Side-chain swaps in a minibinder against a 2'-5' RNA ligase

The target is a 2'-5' RNA ligase from Prevotellaceae.

Target sequence: MANLLAISIPVKRDPSWSDWAKRTRASIKAAGVPVSRWQLLFYHMTILFIDEDACVADLTPGFAQVLKSCPAIPFIVNKLDAFTTTNGAEHIICLLSTQVPQQIHNLASDSRTMADGLNAKYDHRPFIPHITFGHVPADKISLQELRTILEALPQPSFHCLLNEAEHRYRRGNGTIKKWRLR

Starting binder sequence: MKTATYKGNGIEATIREDYIKVKYKGKEFVIPLRDLTYLLNNVSLDEAVEILRDFILELYGEKIEPEAAKIMLLANYALSKIMKEEFRKSLQ

A model of the two together, with the target as the first chain:
Amino acid sequence: MANLLAISIPVKRDPSWSDWAKRTRASIKAAGVPVSRWQLLFYHMTILFIDEDACVADLTPGFAQVLKSCPAIPFIVNKLDAFTTTNGAEHIICLLSTQVPQQIHNLASDSRTMADGLNAKYDHRPFIPHITFGHVPADKISLQELRTILEALPQPSFHCLLNEAEHRYRRGNGTIKKWRLR
Amino acid sequence: MKTATYKGNGIEATIREDYIKVKYKGKEFVIPLRDLTYLLNNVSLDEAVEILRDFILELYGEKIEPEAAKIMLLANYALSKIMKEEFRKSLQ
Repeated sequence: MANLLAISIPVKRDPSWSDWAKRTRASIKAAGVPVSRWQLLFYHMTILFIDEDACVADLTPGFAQVLKSCPAIPFIVNKLDAFTTTNGAEHIICLLSTQVPQQIHNLASDSRTMADGLNAKYDHRPFIPHITFGHVPADKISLQELRTILEALPQPSFHCLLNEAEHRYRRGNGTIKKWRLR
Repeated sequence: MKTATYKGNGIEATIREDYIKVKYKGKEFVIPLRDLTYLLNNVSLDEAVEILRDFILELYGEKIEPEAAKIMLLANYALSKIMKEEFRKSLQ
């Protein structure tokens, strides 16, 4: 069953985030972008995604070790962008930081080293930290047209403290283990 | 295994791997499972009902009744458990 290590973006019940997101979804819709589904509430940054795994019980202690010395991480969400999924089926509307802390890259690298030691399968391409905001069928709009629309919109500017990580299954009520970062 | 379906109280809900498709009063809504699960785990049912109603109004222009939103949330919970169990069986 597919599983991941995620860091939660602490925008839960933040009215200014909710107002910005609502206006931004409306603007994207008004521009004619055919969004198939939105991320509405669980905003997160995936550190490592494991496509299939028979060894979930071994992964949790491994992630705990990777997180052992990880402090809470100051972070800014300040860019709206898009990219196309590996299989080419969708564009992902995403939120980014133009100032990604080195600790985020260290977590991804350490998580991959741990997963290699367990022979877990994951995407070996360069790690690009991002937060999914919505999904668009790639056959309905080009990536360049989508990115041009997004660049014209007001960009986010949310400062936060990343302090919660979660090992979870991709789907359902899938929480396996949570950690507080200090 | 690809779907599970609920019908009742004027609602037809079909759950797939990562979303729930809901038909209600001739309209169709597509809602990500992770967001519905997040609501059920993090806020009261009454609060989850109002948040879901606000999203459906925003995304689809429909002001659904609180009872309909409650049924959608509870159906999602039940269907998510059914889908998880059927996936485990298919790996045997």

All the structures and binding effects described here are computed predictions; none has been measured.

Round 1 makes the swap Pro32Met in the binder's fourth strand, and predicted binding becomes far stronger. The proline only grazes the target's Trp38 and Leu40, whereas methionine lies against its Arg37, Trp38, Gln39 and His135. Binder Tyr19 and Val30 also settle against Arg37, while binder Glu17 trades a salt bridge with target Arg171 for contact with Arg170. A longer, more flexible side chain probably reaches a surface that proline cannot. This design becomes the parent, the one on which further swaps are made.

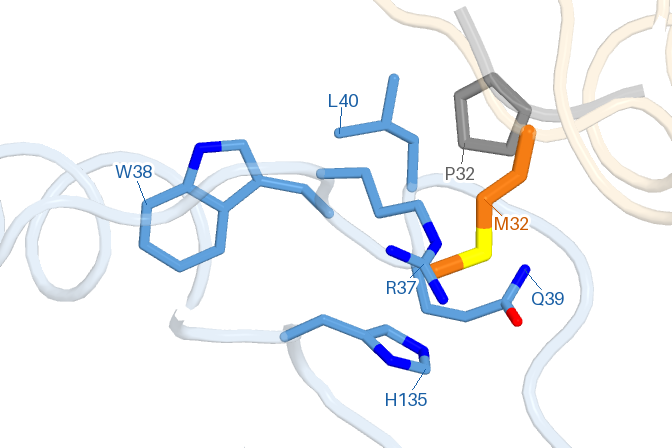
Pro32Met, with the old side chain in gray, the new one in orange, and target Arg37, Trp38, Gln39, Leu40 and His135 in blue. Here and below, any dashes link polar atoms that lie close in one sampled model; a bond that most other predictions lack is treated as absent in the text.

When you put Leu33Val and Val43Tyr into the binder in round 2, predicted affinity rises. In the first helix, Val33 sits against target Gly172, which leucine only brushed. In the loop after that helix, Tyr43 reaches target Lys12 and Arg13, where valine made no lasting contact. Binder Phe87 also picks up target Met1. Either swap could be responsible, and both are carried forward.

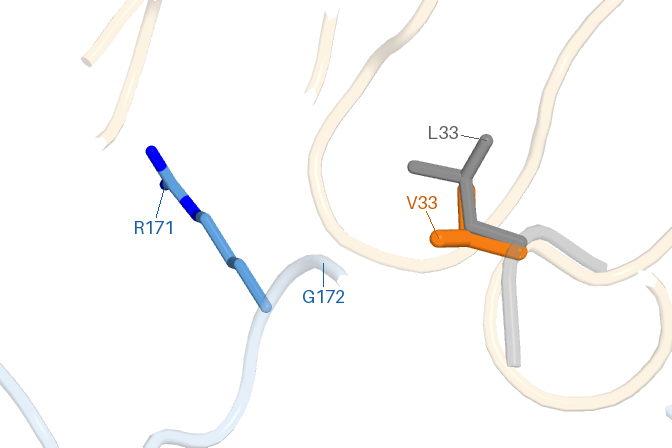
Leu33Val beside target Arg171 and Gly172.

Round 3 pairs Met1Trp with Glu58Asp, which the model suggests disfavors complex formation relative to the parent. The tryptophan at the binder's tip only skims target Arg171. In the second helix, Asp58 keeps the contact with target Lys22 but loses the salt bridge to Arg25, presumably because it is one carbon shorter than glutamate. That is a likely cause, though the two swaps are not tested apart. Neither is kept.

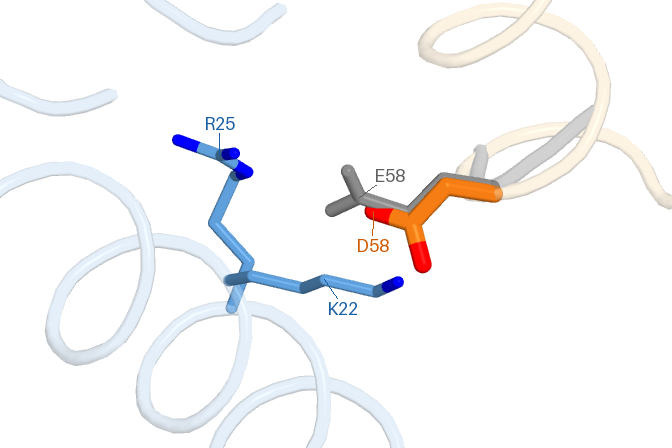
Glu58Asp with target Lys22 and Arg25.

With Leu59Tyr in place in round 4, the binder is expected to bind far worse. Leu59, in the second helix, rests on target Trp38 and Leu40 and makes a backbone hydrogen bond to target Lys29. Tyrosine keeps all of this and adds a hydrogen bond to target Arg25, so the contacts do not explain the drop. Its large ring may fit the site poorly. Leucine stays.

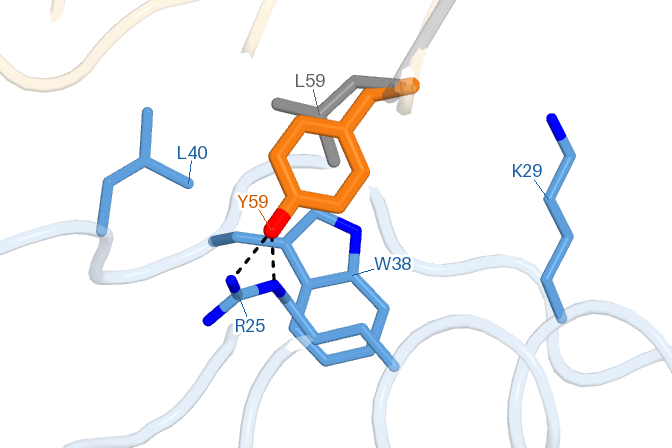
Leu59Tyr among target Arg25, Lys29, Trp38 and Leu40.

In round 5, Phe87Met makes predicted binding about the same. Either side chain in this third-helix position leans on target Met1, so the site seems to accept a flexible hydrophobic chain as readily as a ring. An added contact between binder Leu91 and that same methionine brings no clear benefit, and the parent keeps Phe87.

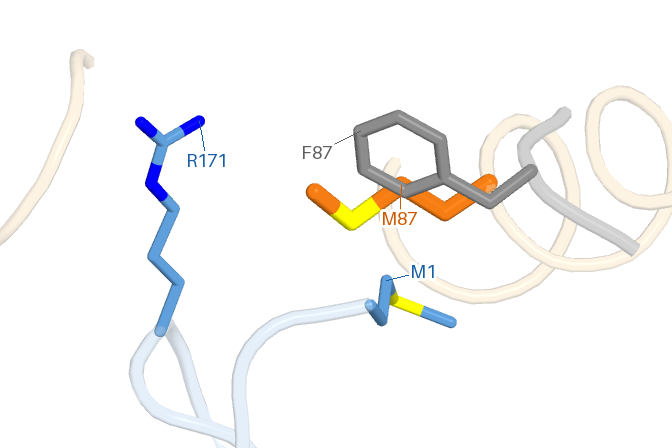
Phe87Met with target Met1 and Arg171.

When you introduce Tyr19Leu and Glu47Lys in round 6, modelled affinity roughly holds. Leucine, in the third strand, takes over tyrosine's contact with target Arg37. Lys47, in the second helix, gives up the salt bridge to target Arg13, and the bridges from binder Glu17 to target Arg170 and binder Asp18 to target Arg37 also disappear. These charge pairs may be worth little, as is common where water competes for them. The parent is unchanged.

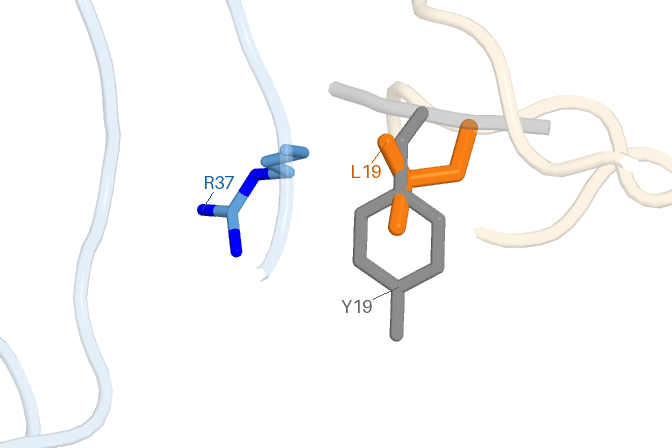
Tyr19Leu next to target Arg37.

Relative to the parent, round 7's Glu58Lys is predicted to strongly disfavor complex formation. Glutamate lies against target Lys22 and pairs with target Arg25. Lysine breaks that pair and brings a positive charge close to Lys22, probably turning attraction into repulsion. Charge seems to matter much more here than at binder position 47, and Glu58 is retained.

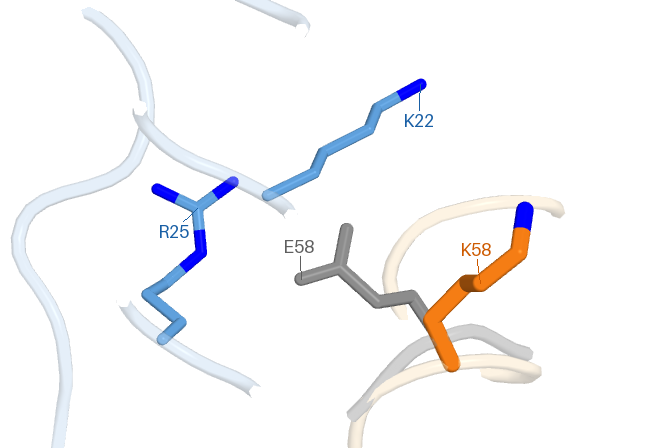
Glu58Lys with target Lys22 and Arg25.

With Arg34Asp in its first helix in round 8, the binder is expected to bind better. The arginine touches target Phe42 but also sits against target Arg168, positive next to positive. Aspartate keeps the Phe42 contact and hydrogen bonds to target Gln39. Relief from repulsion and a well-placed polar group could both contribute. The swap joins the parent.

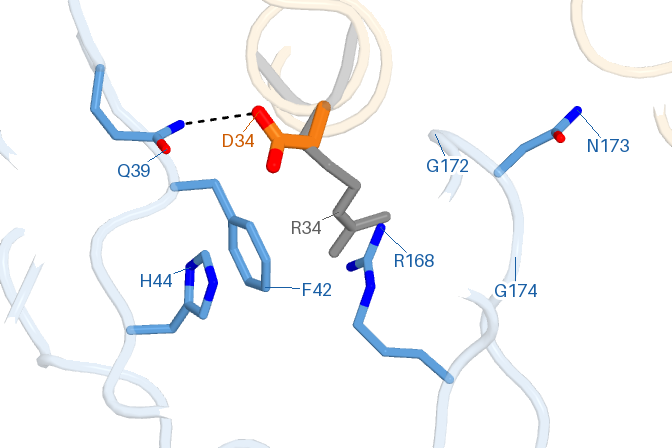
Arg34Asp amid target Gln39, Phe42, His44, Arg168 and Gly172 to Gly174.

Round 9 changes that position again, and Asp34Ser makes predicted binding little different. Serine preserves both the hydrogen bond to target Gln39 and the contact with Phe42. This suggests that the previous gain does not require a negative charge, and that a small polar side chain is enough. The parent keeps Asp34.

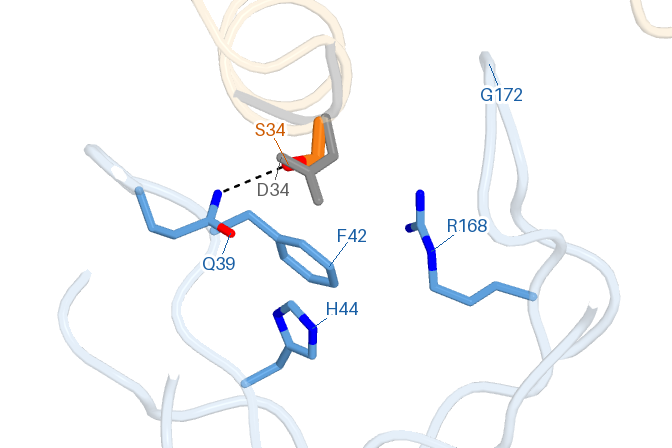
Asp34Ser with target Gln39, Phe42, His44, Arg168 and Gly172.

When you put Met32Gln into the binder in round 10, computed affinity stays about level. Glutamine is similar in length to methionine, covers the same target residues, Arg37 and Gln39, and adds a hydrogen bond to Arg37. Reach and flexibility appear to count for more than hydrophobicity here. Met32 remains.

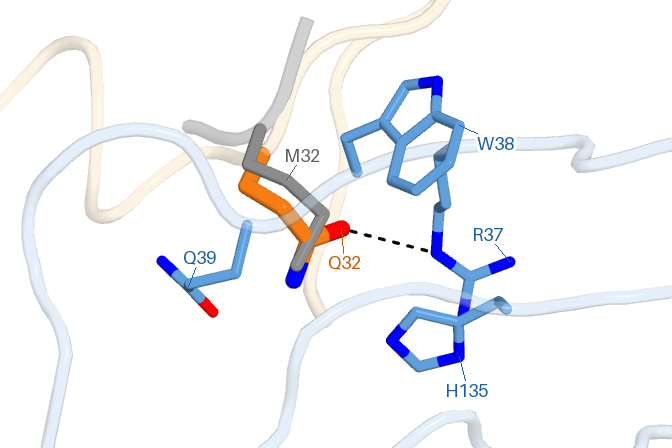
Met32Gln beside target Arg37, Trp38, Gln39 and His135.

Round 11 combines Ile15Trp and Phe55Gly, which in the model disfavors complex formation relative to the parent. Position 15, in the second strand, hardly reaches the target with either side chain. Phe55, in the second helix, covers target Leu40 and Leu41, while glycine leaves only a faint contact with Leu40. Binder Leu59 loses its hold on Leu40 too. The lost hydrophobic cover and glycine's tendency to loosen helices are plausible causes, but the tryptophan may share the blame. Both swaps are dropped.

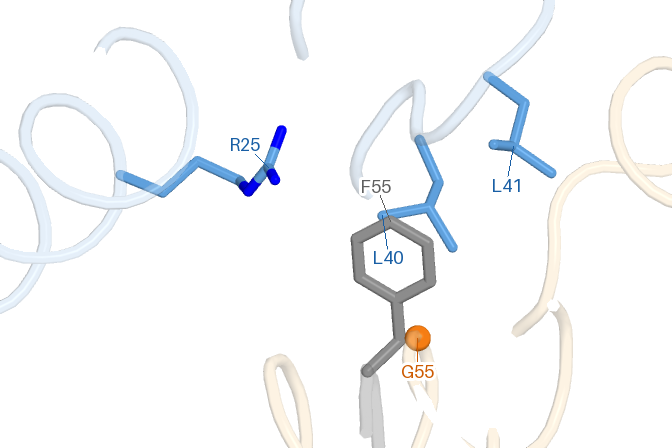
Phe55Gly with target Arg25, Leu40 and Leu41.

With Leu59Asp in place in round 12, the opposite of a conservative change would be easy to picture, but that swap belongs to the next round; round 12 itself installs Phe87Tyr, and the binder is expected to bind about the same. Tyrosine still rests on target Met1 and adds a hydrogen bond to its backbone, while giving up the contact that Phe87 now makes with target Asp53. The exchange looks even, and Phe87 stays.

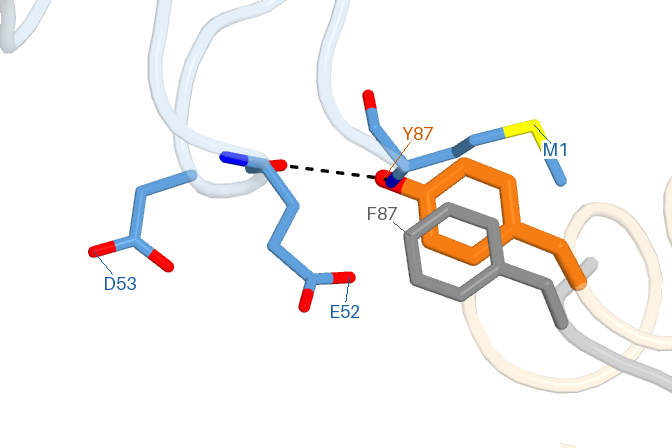
Phe87Tyr near target Met1, Glu52 and Asp53.

In round 13, Leu59Asp makes predicted binding far weaker. Aspartate abandons target Trp38 and Leu40 and forms a salt bridge with target Arg25. Binder Glu58 loses its own bridge to Arg25 and pairs with target Lys22 instead, while binder Tyr43 and Glu47 let go of target Arg13. The new charge pairs apparently cannot pay for uncovering the hydrophobic patch, and the swap is discarded.

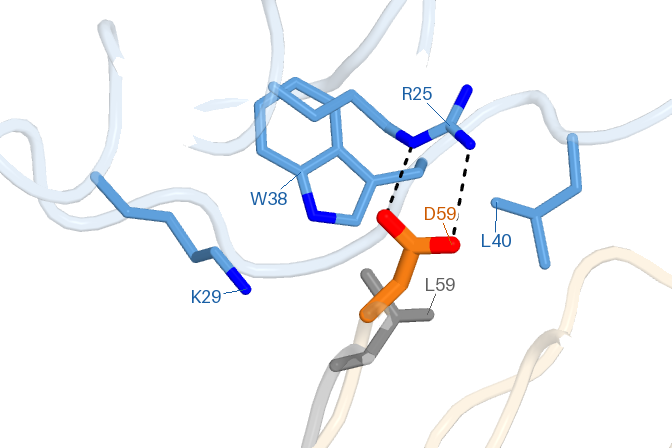
Leu59Asp among target Arg25, Lys29, Trp38 and Leu40.

When you introduce Asp34Pro in round 14, modelled affinity falls. Proline still meets target Phe42 but lacks the hydrogen bond to target Gln39 that aspartate and serine share. That points to a role for the bond, although proline's rigid backbone could also disturb the helix. Asp34 is kept.

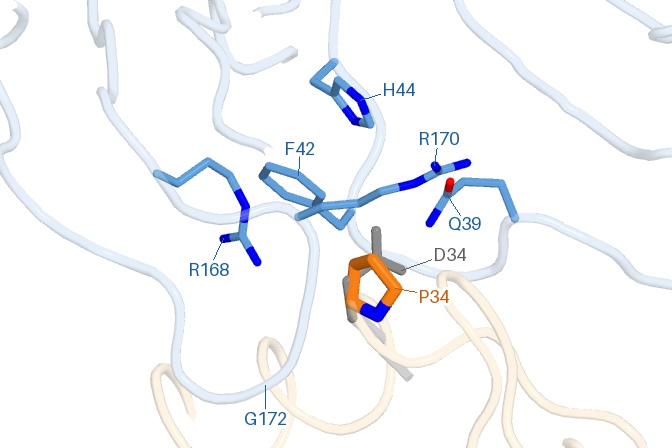
Asp34Pro with target Gln39, Phe42, His44, Arg168, Arg170 and Gly172.

Relative to the parent, Tyr43Gln and Leu59Ile in round 15 seem to leave predicted complex formation largely unaffected. Gln43 only brushes target Arg13, on which tyrosine rested. Ile59 keeps the backbone hydrogen bond to target Lys29 and the contact with Trp38, though not with Leu40. A hydrophobic side chain of leucine's size appears acceptable, at least in this pairing. Neither swap is adopted.

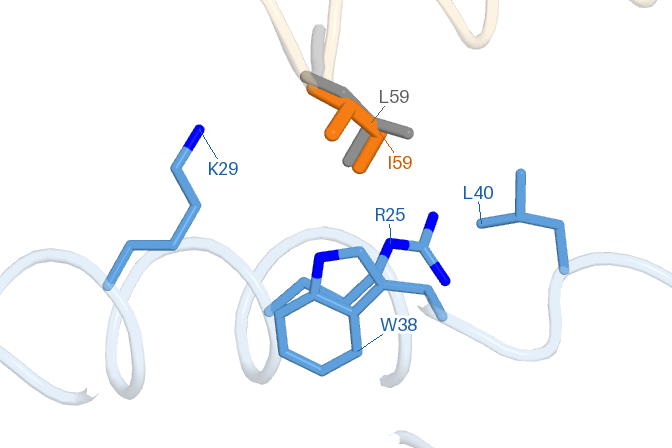
Leu59Ile with target Arg25, Lys29, Trp38 and Leu40.

With Leu59Phe in round 16, the binder is expected to bind worse. The ring lies against target Arg25 and Trp38, but the Leu40 contact and the backbone bond to Lys29 are gone. Binder Asp35 and Phe55 also stop pressing against target Leu41. Taken with the tyrosine result, this suggests that an aromatic ring is too bulky or too flat for the site. Leu59 stays.

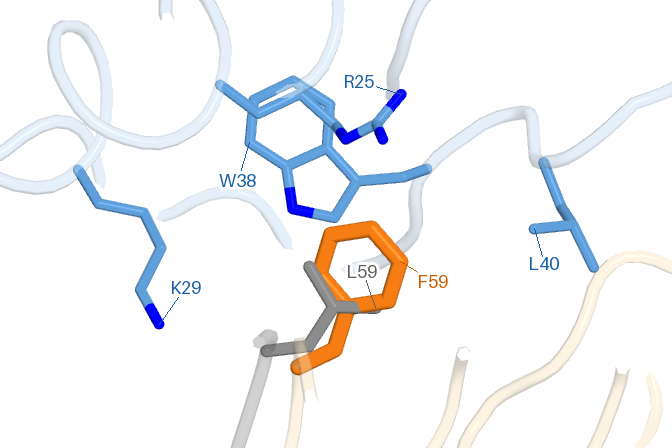
Leu59Phe beside target Arg25, Lys29, Trp38 and Leu40.

In round 17, Ile15Leu makes no real difference to predicted binding. Leucine meets target Arg171 more fully than isoleucine does, and binder Glu17 and Asp18 gain contact with target Arg170. Extra contact along this target loop seems to buy little, and the parent keeps Ile15.

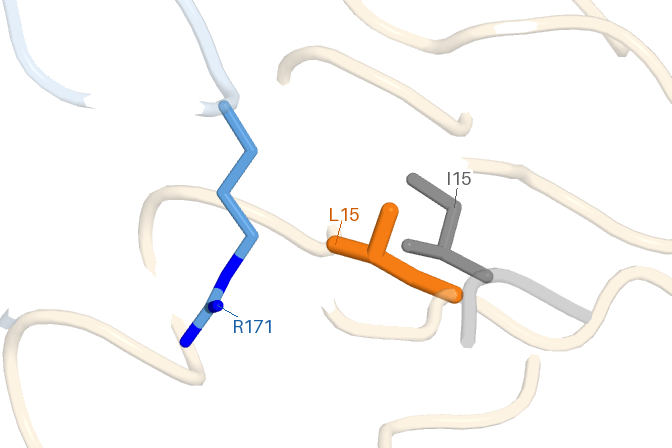
Ile15Leu next to target Arg171.

When you put Asp35Lys and Met83Phe into the binder in round 18, predicted affinity falls sharply. In the parent, Met83 in the third helix rests on target Arg171, while Asp35 in the first helix hydrogen bonds to target Gln39 and the backbone of Leu40, Leu41 and Phe42. The variant cannot be placed reliably on the target, so its contacts are unknown. A carboxylate suits a loop lined with backbone NH groups and lysine does not, which makes Asp35Lys the likelier cause, though it is not tested alone. Neither swap is kept.

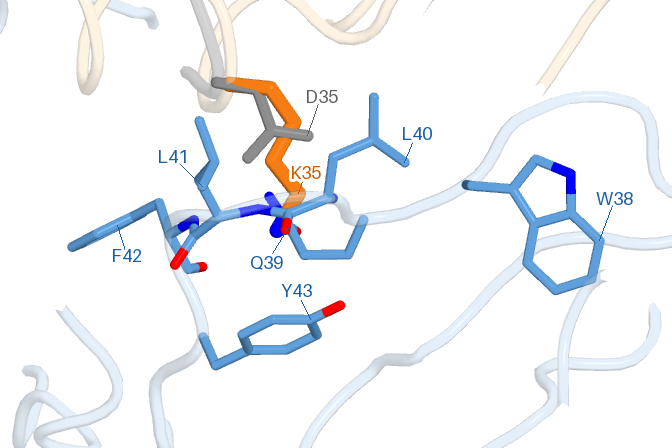
Asp35Lys, with the variant laid onto the parent's pose, beside target Trp38, Gln39, Leu40, Leu41, Phe42 and Tyr43.

The best design overall is the parent from round 8, which carries Pro32Met, Leu33Val, Arg34Asp and Val43Tyr. It is predicted to bind far better than the starting binder, and its interface is modelled with confidence.

Final binder sequence: MKTATYKGNGIEATIREDYIKVKYKGKEFVIMVDDLTYLLNNYSLDEAVEILRDFILELYGEKIEPEAAKIMLLANYALSKIMKEEFRKSLQ

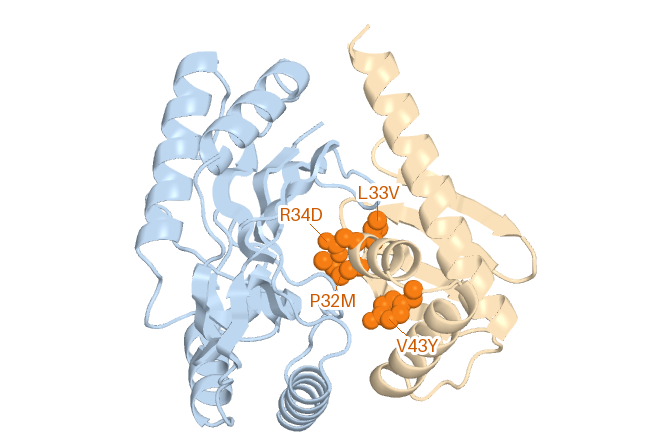
The whole final complex, with the target in pale blue, the binder in pale orange and the side chains that differ from the start as orange spheres.

The predictions favor a binder that grips the target's stretch from Arg37 to Phe42. At binder position 32, they prefer a long, flexible side chain such as methionine or glutamine over proline. At 34, they prefer a small hydrogen-bonding partner for target Gln39, either aspartate or serine, over proline or an arginine that crowds target Arg168. They also support keeping binder Asp35 against the target's loop backbone and binder Phe55 over target Leu40 and Leu41, although both lessons come from paired swaps, as does the benefit of Val33 with Tyr43.

In the binder's second helix, the predictions favor glutamate at 58, facing target Lys22 and Arg25, and leucine or possibly isoleucine at 59, against target Trp38. They argue against a positive charge at 58 and against aromatic rings or aspartate at 59. Binder positions 19, 47 and 87 look more forgiving of the swaps tried, and an extra hydrogen bond or salt bridge does not by itself promise stronger predicted binding.